# Side-chain swaps in an antibody against a DUF2442 protein

The target is a bacterial DUF2442 domain-containing protein: MPRVVKVEPRADYCLYAKFSDGVEGEVDLSQRLFGPVFEPLREVSLFNQASIDEYGVICWPNGADLAPDALHAQLLAAVSVQR

The starting antibody Fv, numbered sequentially along each chain, is: VH: QVQLVQSGAEVKKPGASVKVSCKASGYNFTDKWINWMRQAPGQGLEWMGWIMAGIDKTTYADKFQGRVTFTLDTSISTAYMELSRLRSDDTAVYYCARKGDGYPSGGFAKWGQGTLVTVSS VL: DVVMTQSPLSLPVTLGQPASISCRSSQSLLDFFGRNFLHWYLQKPGQSPQLLIYLASNRAWGVPDRFSGSGSGTDFTLKISRVEAEDVGVYYCMQDFSYPITFGQGTKLEIK

All structures and outcomes here come from computation, and none has been measured in the laboratory.

## 1. H:Y103A, L:F33H and L:R35K

Swapping H:Y103A in the heavy chain along with L:F33H and L:R35K in the light chain gives a far poorer predicted binder than the parent, meaning the best design so far.

In the parent, H:Y103 rests against target residues M1, V57, D65 and P68 (target residues carry no prefix). L:F33 covers L66, A67 and A70, while L:R35 forms a salt bridge with D65. The mutant cannot be placed reliably on the target. Alanine removes a ring, histidine is more polar than phenylalanine, and lysine offers fewer hydrogen-bond donors than arginine, so any of the swaps could contribute.

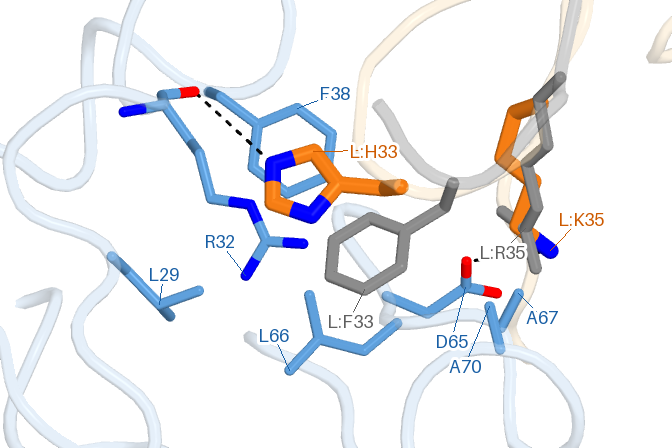
L:F33H and L:R35K are shown with old side chains in gray, new ones in orange, and target residues, including D65, L66, A67 and A70, in blue. These views use one predicted model apiece and draw its polar contacts as dashes; the text goes by what most predictions agree on, which may be fewer bonds.

## 2. H:W33L, H:K57Y and L:F97L

The mutant carrying H:W33L, H:K57Y and L:F97L is a much poorer predicted binder.

Before the swaps, H:W33 lies against P40 and N62, L:F97 meets F34, and H:K57 only grazes E43. Afterwards no dependable complex emerges. Trading aromatic rings for leucines may loosen the packing, although the tyrosine could also be responsible.

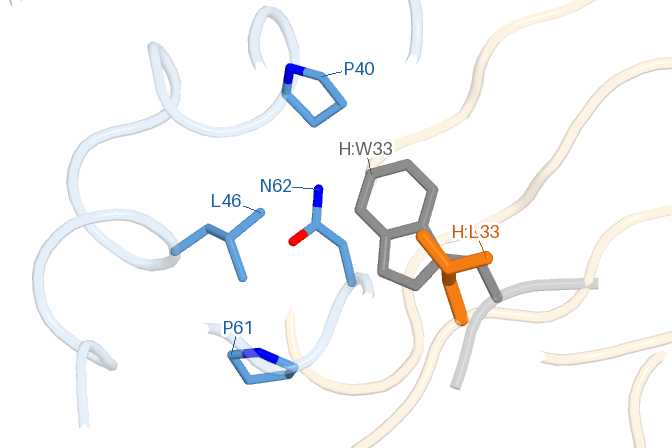
H:W33L is drawn beside target residues P40, L46, P61 and N62.

## 3. L:Y99N

On its own, L:Y99N makes a far poorer predicted binder.

The tyrosine lies along G35, P36 and E39 and hydrogen-bonds to E39. With asparagine, the antibody's position on the target becomes uncertain. An amide can still form hydrogen bonds, but it probably cannot replace the reach and broad surface of the ring.

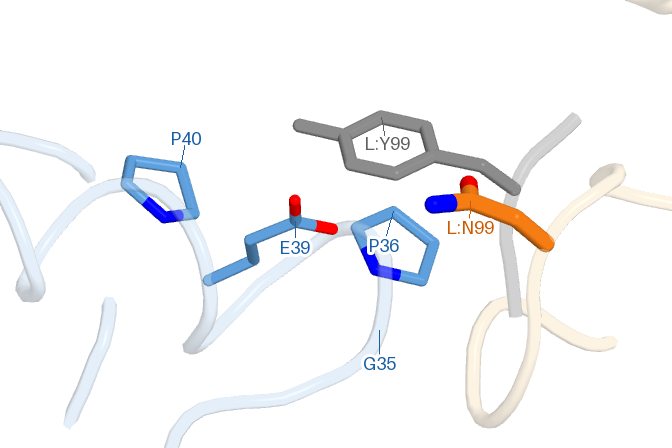
L:Y99N appears with target residues G35, P36, E39 and P40.

## 4. H:K57E, L:S98R and L:I101G

Together, H:K57E, L:S98R and L:I101G yield a much poorer predicted binder, leaving the starting design as the parent.

L:I101 sits against P36, whereas H:K57 merely brushes E43 and L:S98 skims G35 and P36. The mutant has no trustworthy bound structure. Glycine may leave P36 less covered, glutamate may repel E43, and arginine may crowd the target loop, but these possibilities cannot be separated.

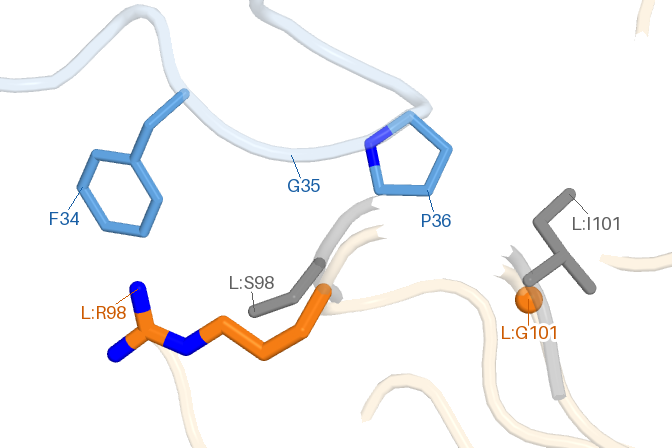
L:S98R and L:I101G are shown near target residues F34, G35 and P36.

## 5. L:D31E

The swap L:D31E gives a better predicted binder, which becomes the parent.

Glutamate keeps the negative charge and adds a methylene group. Both side chains make only glancing contact with F38, so the direct contacts do not explain the gain. Nearby, however, L:F32 now reaches Q74 and L:F33 reaches L29, suggesting that CDR-L1 settles more favorably against the target.

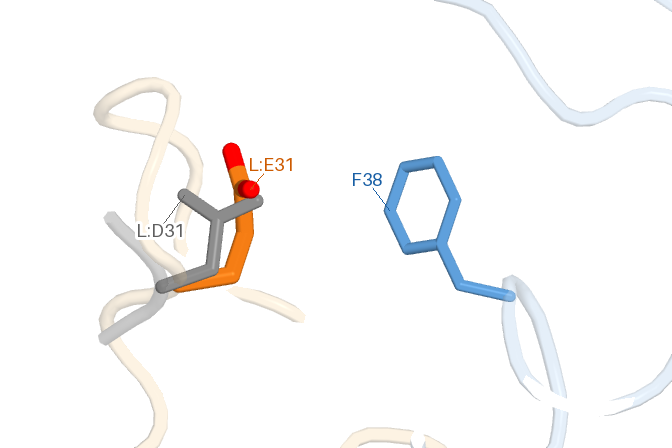
L:D31E is drawn next to target residue F38.

## 6. H:Y103M, L:R35Y and L:I101L

With H:Y103M, L:R35Y and L:I101L, the antibody is a far poorer predicted binder.

In this parent, H:Y103 contacts M1, Y55, V57, D65 and P68. L:R35 pairs with D65 and leans on A67, and L:I101 touches P36. No reliable arrangement is found for the mutant. Losing both a ring and a positive charge around D65 is a plausible cause, though leucine's different branching may also matter.

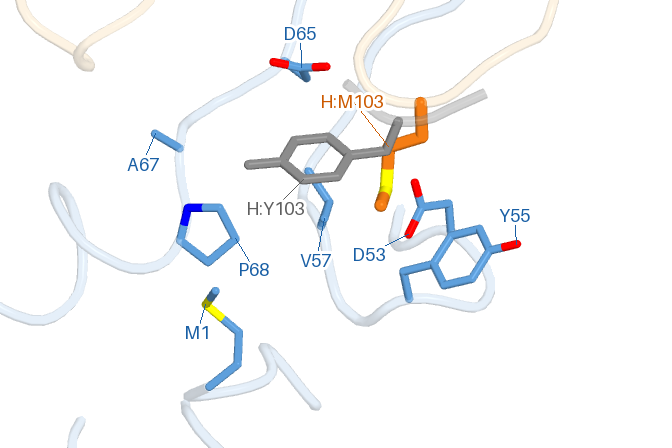
H:Y103M is shown among target residues including M1, Y55, V57, D65 and P68.

## 7. H:W33M

Introducing H:W33M produces a better predicted binder, and the swap is carried forward.

Tryptophan at this CDR-H1 position touches P40, L46 and N62. Methionine keeps P40 and N62 but gives up L46, while elsewhere L:R35 gains a hydrogen bond to the D65 backbone. A slimmer, flexible side chain may let the whole antibody seat itself better, even though it covers less of the target locally.

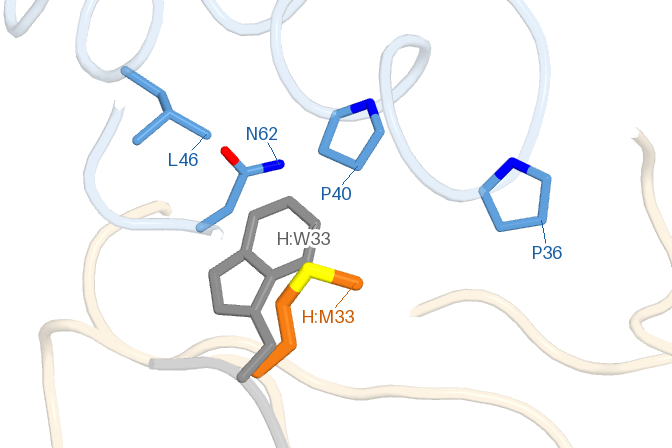
H:W33M appears with target residues P36, P40, L46 and N62.

## 8. H:Y103M

The single mutant H:Y103M is a poorer predicted binder than its parent.

The CDR-H3 tyrosine spans M1, V57, D65 and P68, whereas methionine lies against D53 and C59 instead. A flat, rigid ring seems to fit the original patch in a way that a flexible chain does not. Replacing an aromatic residue with methionine thus has opposite effects at H:33 and H:103.

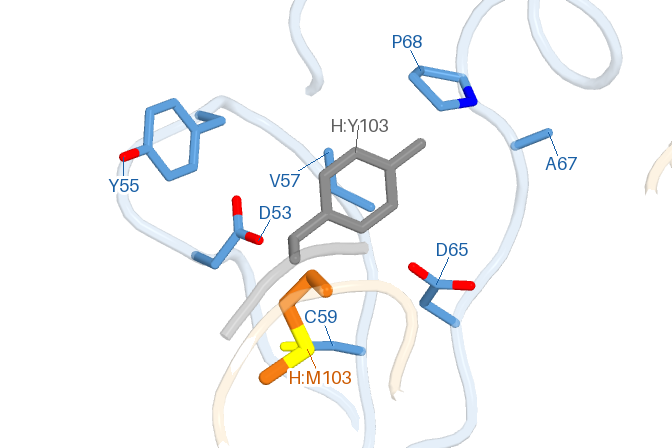
H:Y103M is drawn with target residues including D53, V57, C59, D65 and P68.

## 9. L:Y99G

L:Y99G turns the parent into a much poorer predicted binder.

Glycine removes the entire side chain that covers G35 and P36 and hydrogen-bonds to E39, and the modelled complex is no longer dependable. The lost packing is a likely cause, perhaps compounded by greater backbone freedom in CDR-L3.

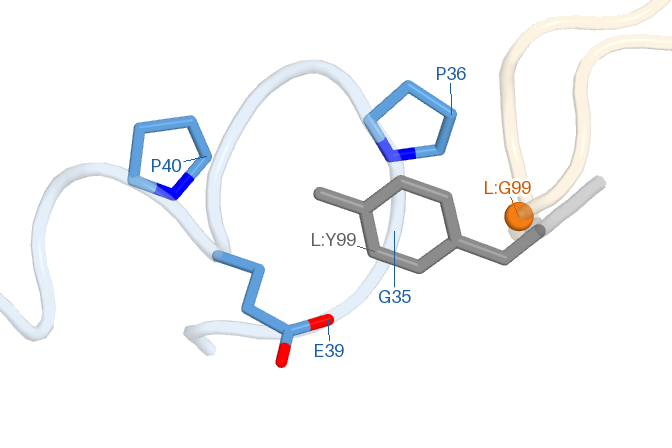
L:Y99G is shown beside target residues G35, P36, E39 and P40.

## 10. L:R35Y

Making the swap L:R35Y results in a poorer predicted binder.

Arginine holds D65 through a salt bridge and a hydrogen bond to its backbone, and also touches A67. Tyrosine lies against both residues and still hydrogen-bonds to D65, but cannot pair with its charge. The H:S105 backbone gains a hydrogen bond to D65, and L:E31 packs more closely against F38. These additions apparently do not make up for the salt bridge.

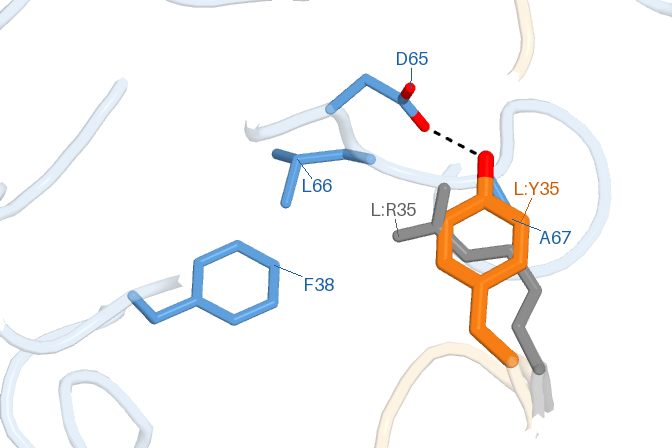
L:R35Y appears with target residues F38, D65, L66 and A67.

## 11. L:F33G, L:N36S and L:S98D

Combining L:F33G, L:N36S and L:S98D gives a better predicted binder, and all three swaps pass into the parent.

L:F33 contacts L29, L66 and A70, while its glycine replacement scarcely reaches A67 and A70. Position L:36 has no consistent target contact before or after, and L:98 stays at the fringe of G35 and P36. The contacts do not account for the improvement, and no single swap can be credited. The result does show that the L:F33 ring is dispensable in this combination.

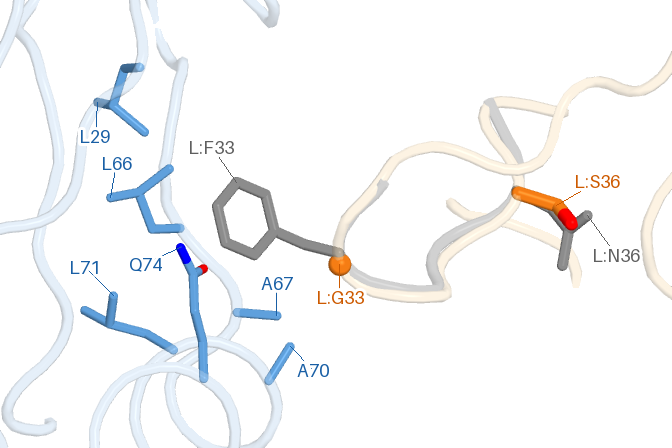
L:F33G and L:N36S are drawn with target residues including L29, L66, A67 and A70.

## 12. L:Y99N

Applied to the current parent, L:Y99N makes a poorer predicted binder.

Asparagine here retains contact with G35 and P36 and the hydrogen bond to E39, but loses tyrosine's packing against E39. This suggests that the ring contributes something beyond positioning a hydrogen-bond donor. The penalty is milder than in mutant 3, so the cost of a swap depends on the surrounding sequence.

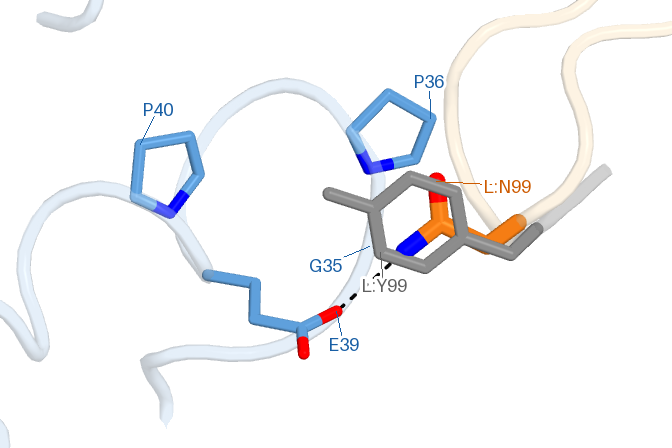
L:Y99N is shown alongside target residues G35, P36, E39 and P40.

## 13. H:M33S, H:Y103H and L:Y99L

The combination of H:M33S, H:Y103H and L:Y99L is a far poorer predicted binder.

It alters the side chains facing P40 and N62, the V57 patch, and the stretch from G35 to E39, and no convincing bound arrangement remains. Serine and histidine offer less nonpolar surface than the residues they replace, and leucine has no hydroxyl for E39. Each could contribute to the loss.

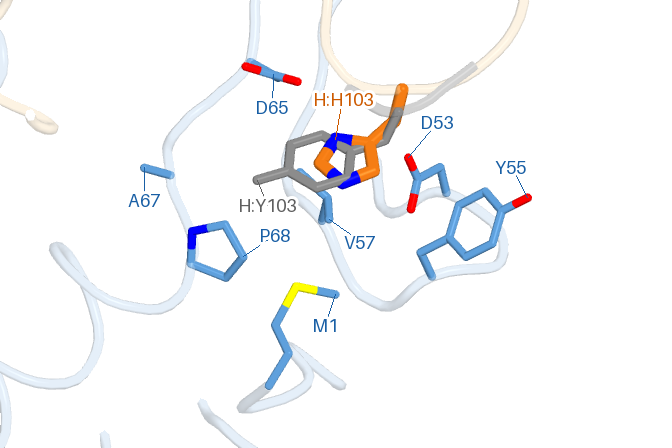
H:Y103H appears among target residues including M1, V57, D65 and P68.

## 14. H:K32H, L:F37Y and L:D96L

Swapping in H:K32H, L:F37Y and L:D96L leaves a much poorer predicted binder.

H:K32 hydrogen-bonds to the backbone of P61, a residue that histidine hardly touches. At L:37, tyrosine keeps V37 but loses F38, and at L:96 the contact shifts from P36 to V37.

The effects spread: H:M52 leaves N62, H:Y103 leaves M1, and H:K99 loses its hydrogen bond to the G63 backbone. H:P104 now meets D65 and H:S105 hydrogen-bonds to G63 and D65, apparently without compensating. Which swap drives this rearrangement is unresolved.

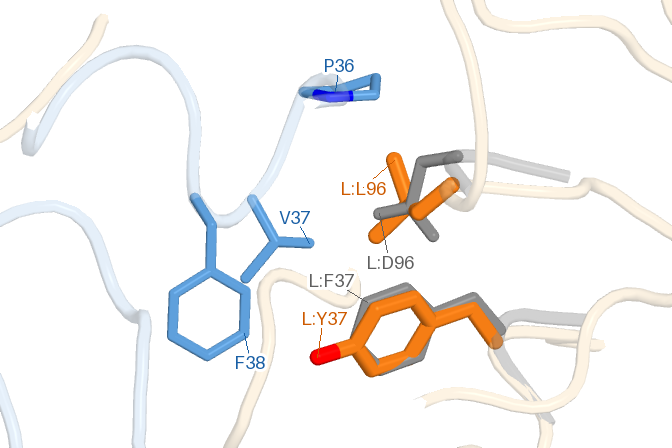
L:F37Y and L:D96L are drawn beside target residues P36, V37 and F38.

## 15. L:F32V, L:F37Y and L:D96L

When L:F32V accompanies L:F37Y and L:D96L, the mutant is a far poorer predicted binder.

Valine at L:32 keeps R32 but loses Q74, L:Y37 again lacks the F38 contact, and L:L96 stays on P36. Although L:E31 gains a salt bridge to R32 and packing against F38, H:K99 releases G63 and H:Y103 loses M1 and V57. Suspicion falls on the swaps shared with mutant 14, which add a hydroxyl near a nonpolar patch and remove a charge, but neither is tested alone.

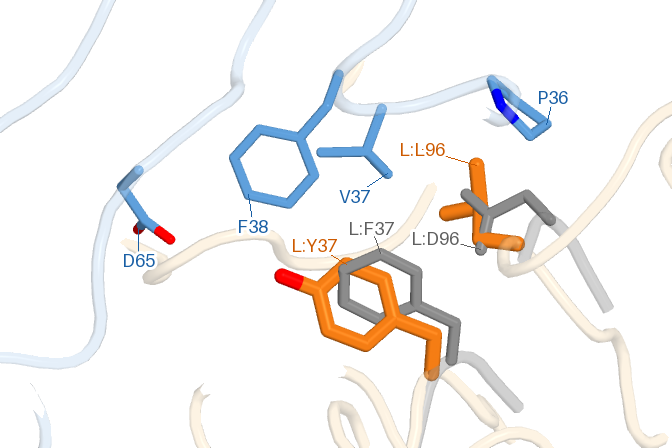
L:F37Y and L:D96L appear with target residues P36, V37, F38 and D65.

## 16. L:E31H

The L:E31H mutant is a much poorer predicted binder.

Histidine packs against F34 and F38, where glutamate only grazes F38, yet L:R35 loses its hydrogen bond to the D65 backbone. An acidic side chain may help position CDR-L1, with glutamate doing so better than aspartate, though the contacts hardly explain so large a drop.

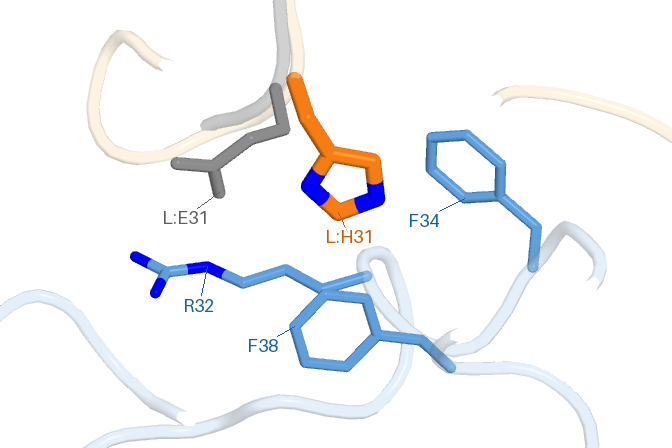
L:E31H is shown near target residues R32, F34 and F38.

## 17. L:R35Y

In this parent, L:R35Y gives a poorer predicted binder and is not retained.

Tyrosine rests on D65 and A67 with neither arginine's salt bridge nor its hydrogen bond. CDR-H3 also rearranges: H:P104 and the H:S105 backbone engage D65, while H:Y103 exchanges M1, V57 and D65 for D53. As in mutant 10, a neutral ring seems an inadequate partner for this aspartate.

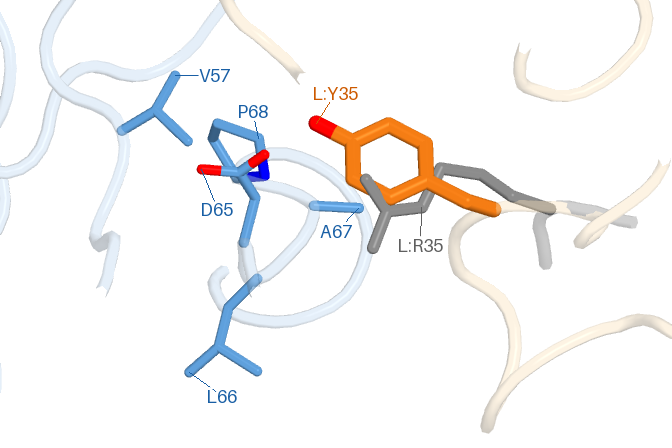
L:R35Y is drawn with target residues V57, D65, L66, A67 and P68.

## What the predictions favor

The best design of the series is mutant 11, a far better predicted binder than the start, carrying H:W33M, L:D31E, L:F33G, L:N36S and L:S98D: VH: QVQLVQSGAEVKKPGASVKVSCKASGYNFTDKMINWMRQAPGQGLEWMGWIMAGIDKTTYADKFQGRVTFTLDTSISTAYMELSRLRSDDTAVYYCARKGDGYPSGGFAKWGQGTLVTVSS VL: DVVMTQSPLSLPVTLGQPASISCRSSQSLLEFGGRSFLHWYLQKPGQSPQLLIYLASNRAWGVPDRFSGSGSGTDFTLKISRVEAEDVGVYYCMQDFDYPITFGQGTKLEIK

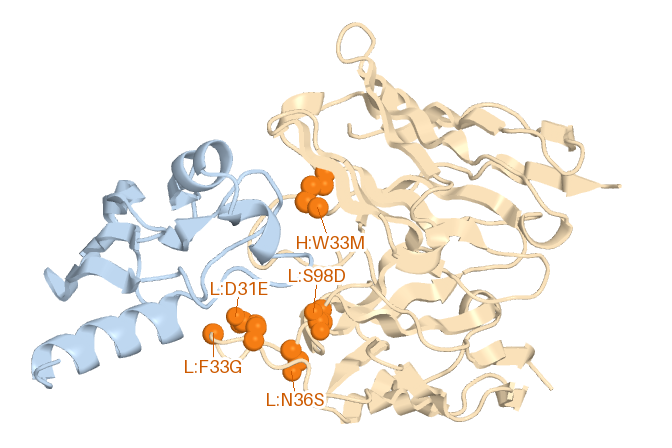
The final complex shows the target in pale blue and the binder in pale orange, with side chains that differ from the start as orange spheres.

The predictions most clearly favor tyrosine at L:99 against G35, P36 and E39, tyrosine at H:103 across M1, V57, D65 and P68, and arginine at L:35 opposite D65. Single swaps also favor flexible methionine over tryptophan at H:33, and glutamate over aspartate or histidine at L:31.

Nonpolar side chains support this core: L:F37 on V37 and F38, L:F97 on F34, L:I101 on P36, and L:F32 on R32 and Q74. Evidence for keeping them, along with L:D96 and H:K32, comes only from combined swaps. H:W50, H:M52, H:I55 and H:K99 also contact the target but are never varied.

The predictions argue against replacing the tyrosines at L:99 and H:103 with smaller or nonaromatic residues, removing the positive charge facing D65, or pairing L:F37Y with L:D96L. Extra local packing is an unreliable guide, so judge each swap by how the whole modelled interface responds.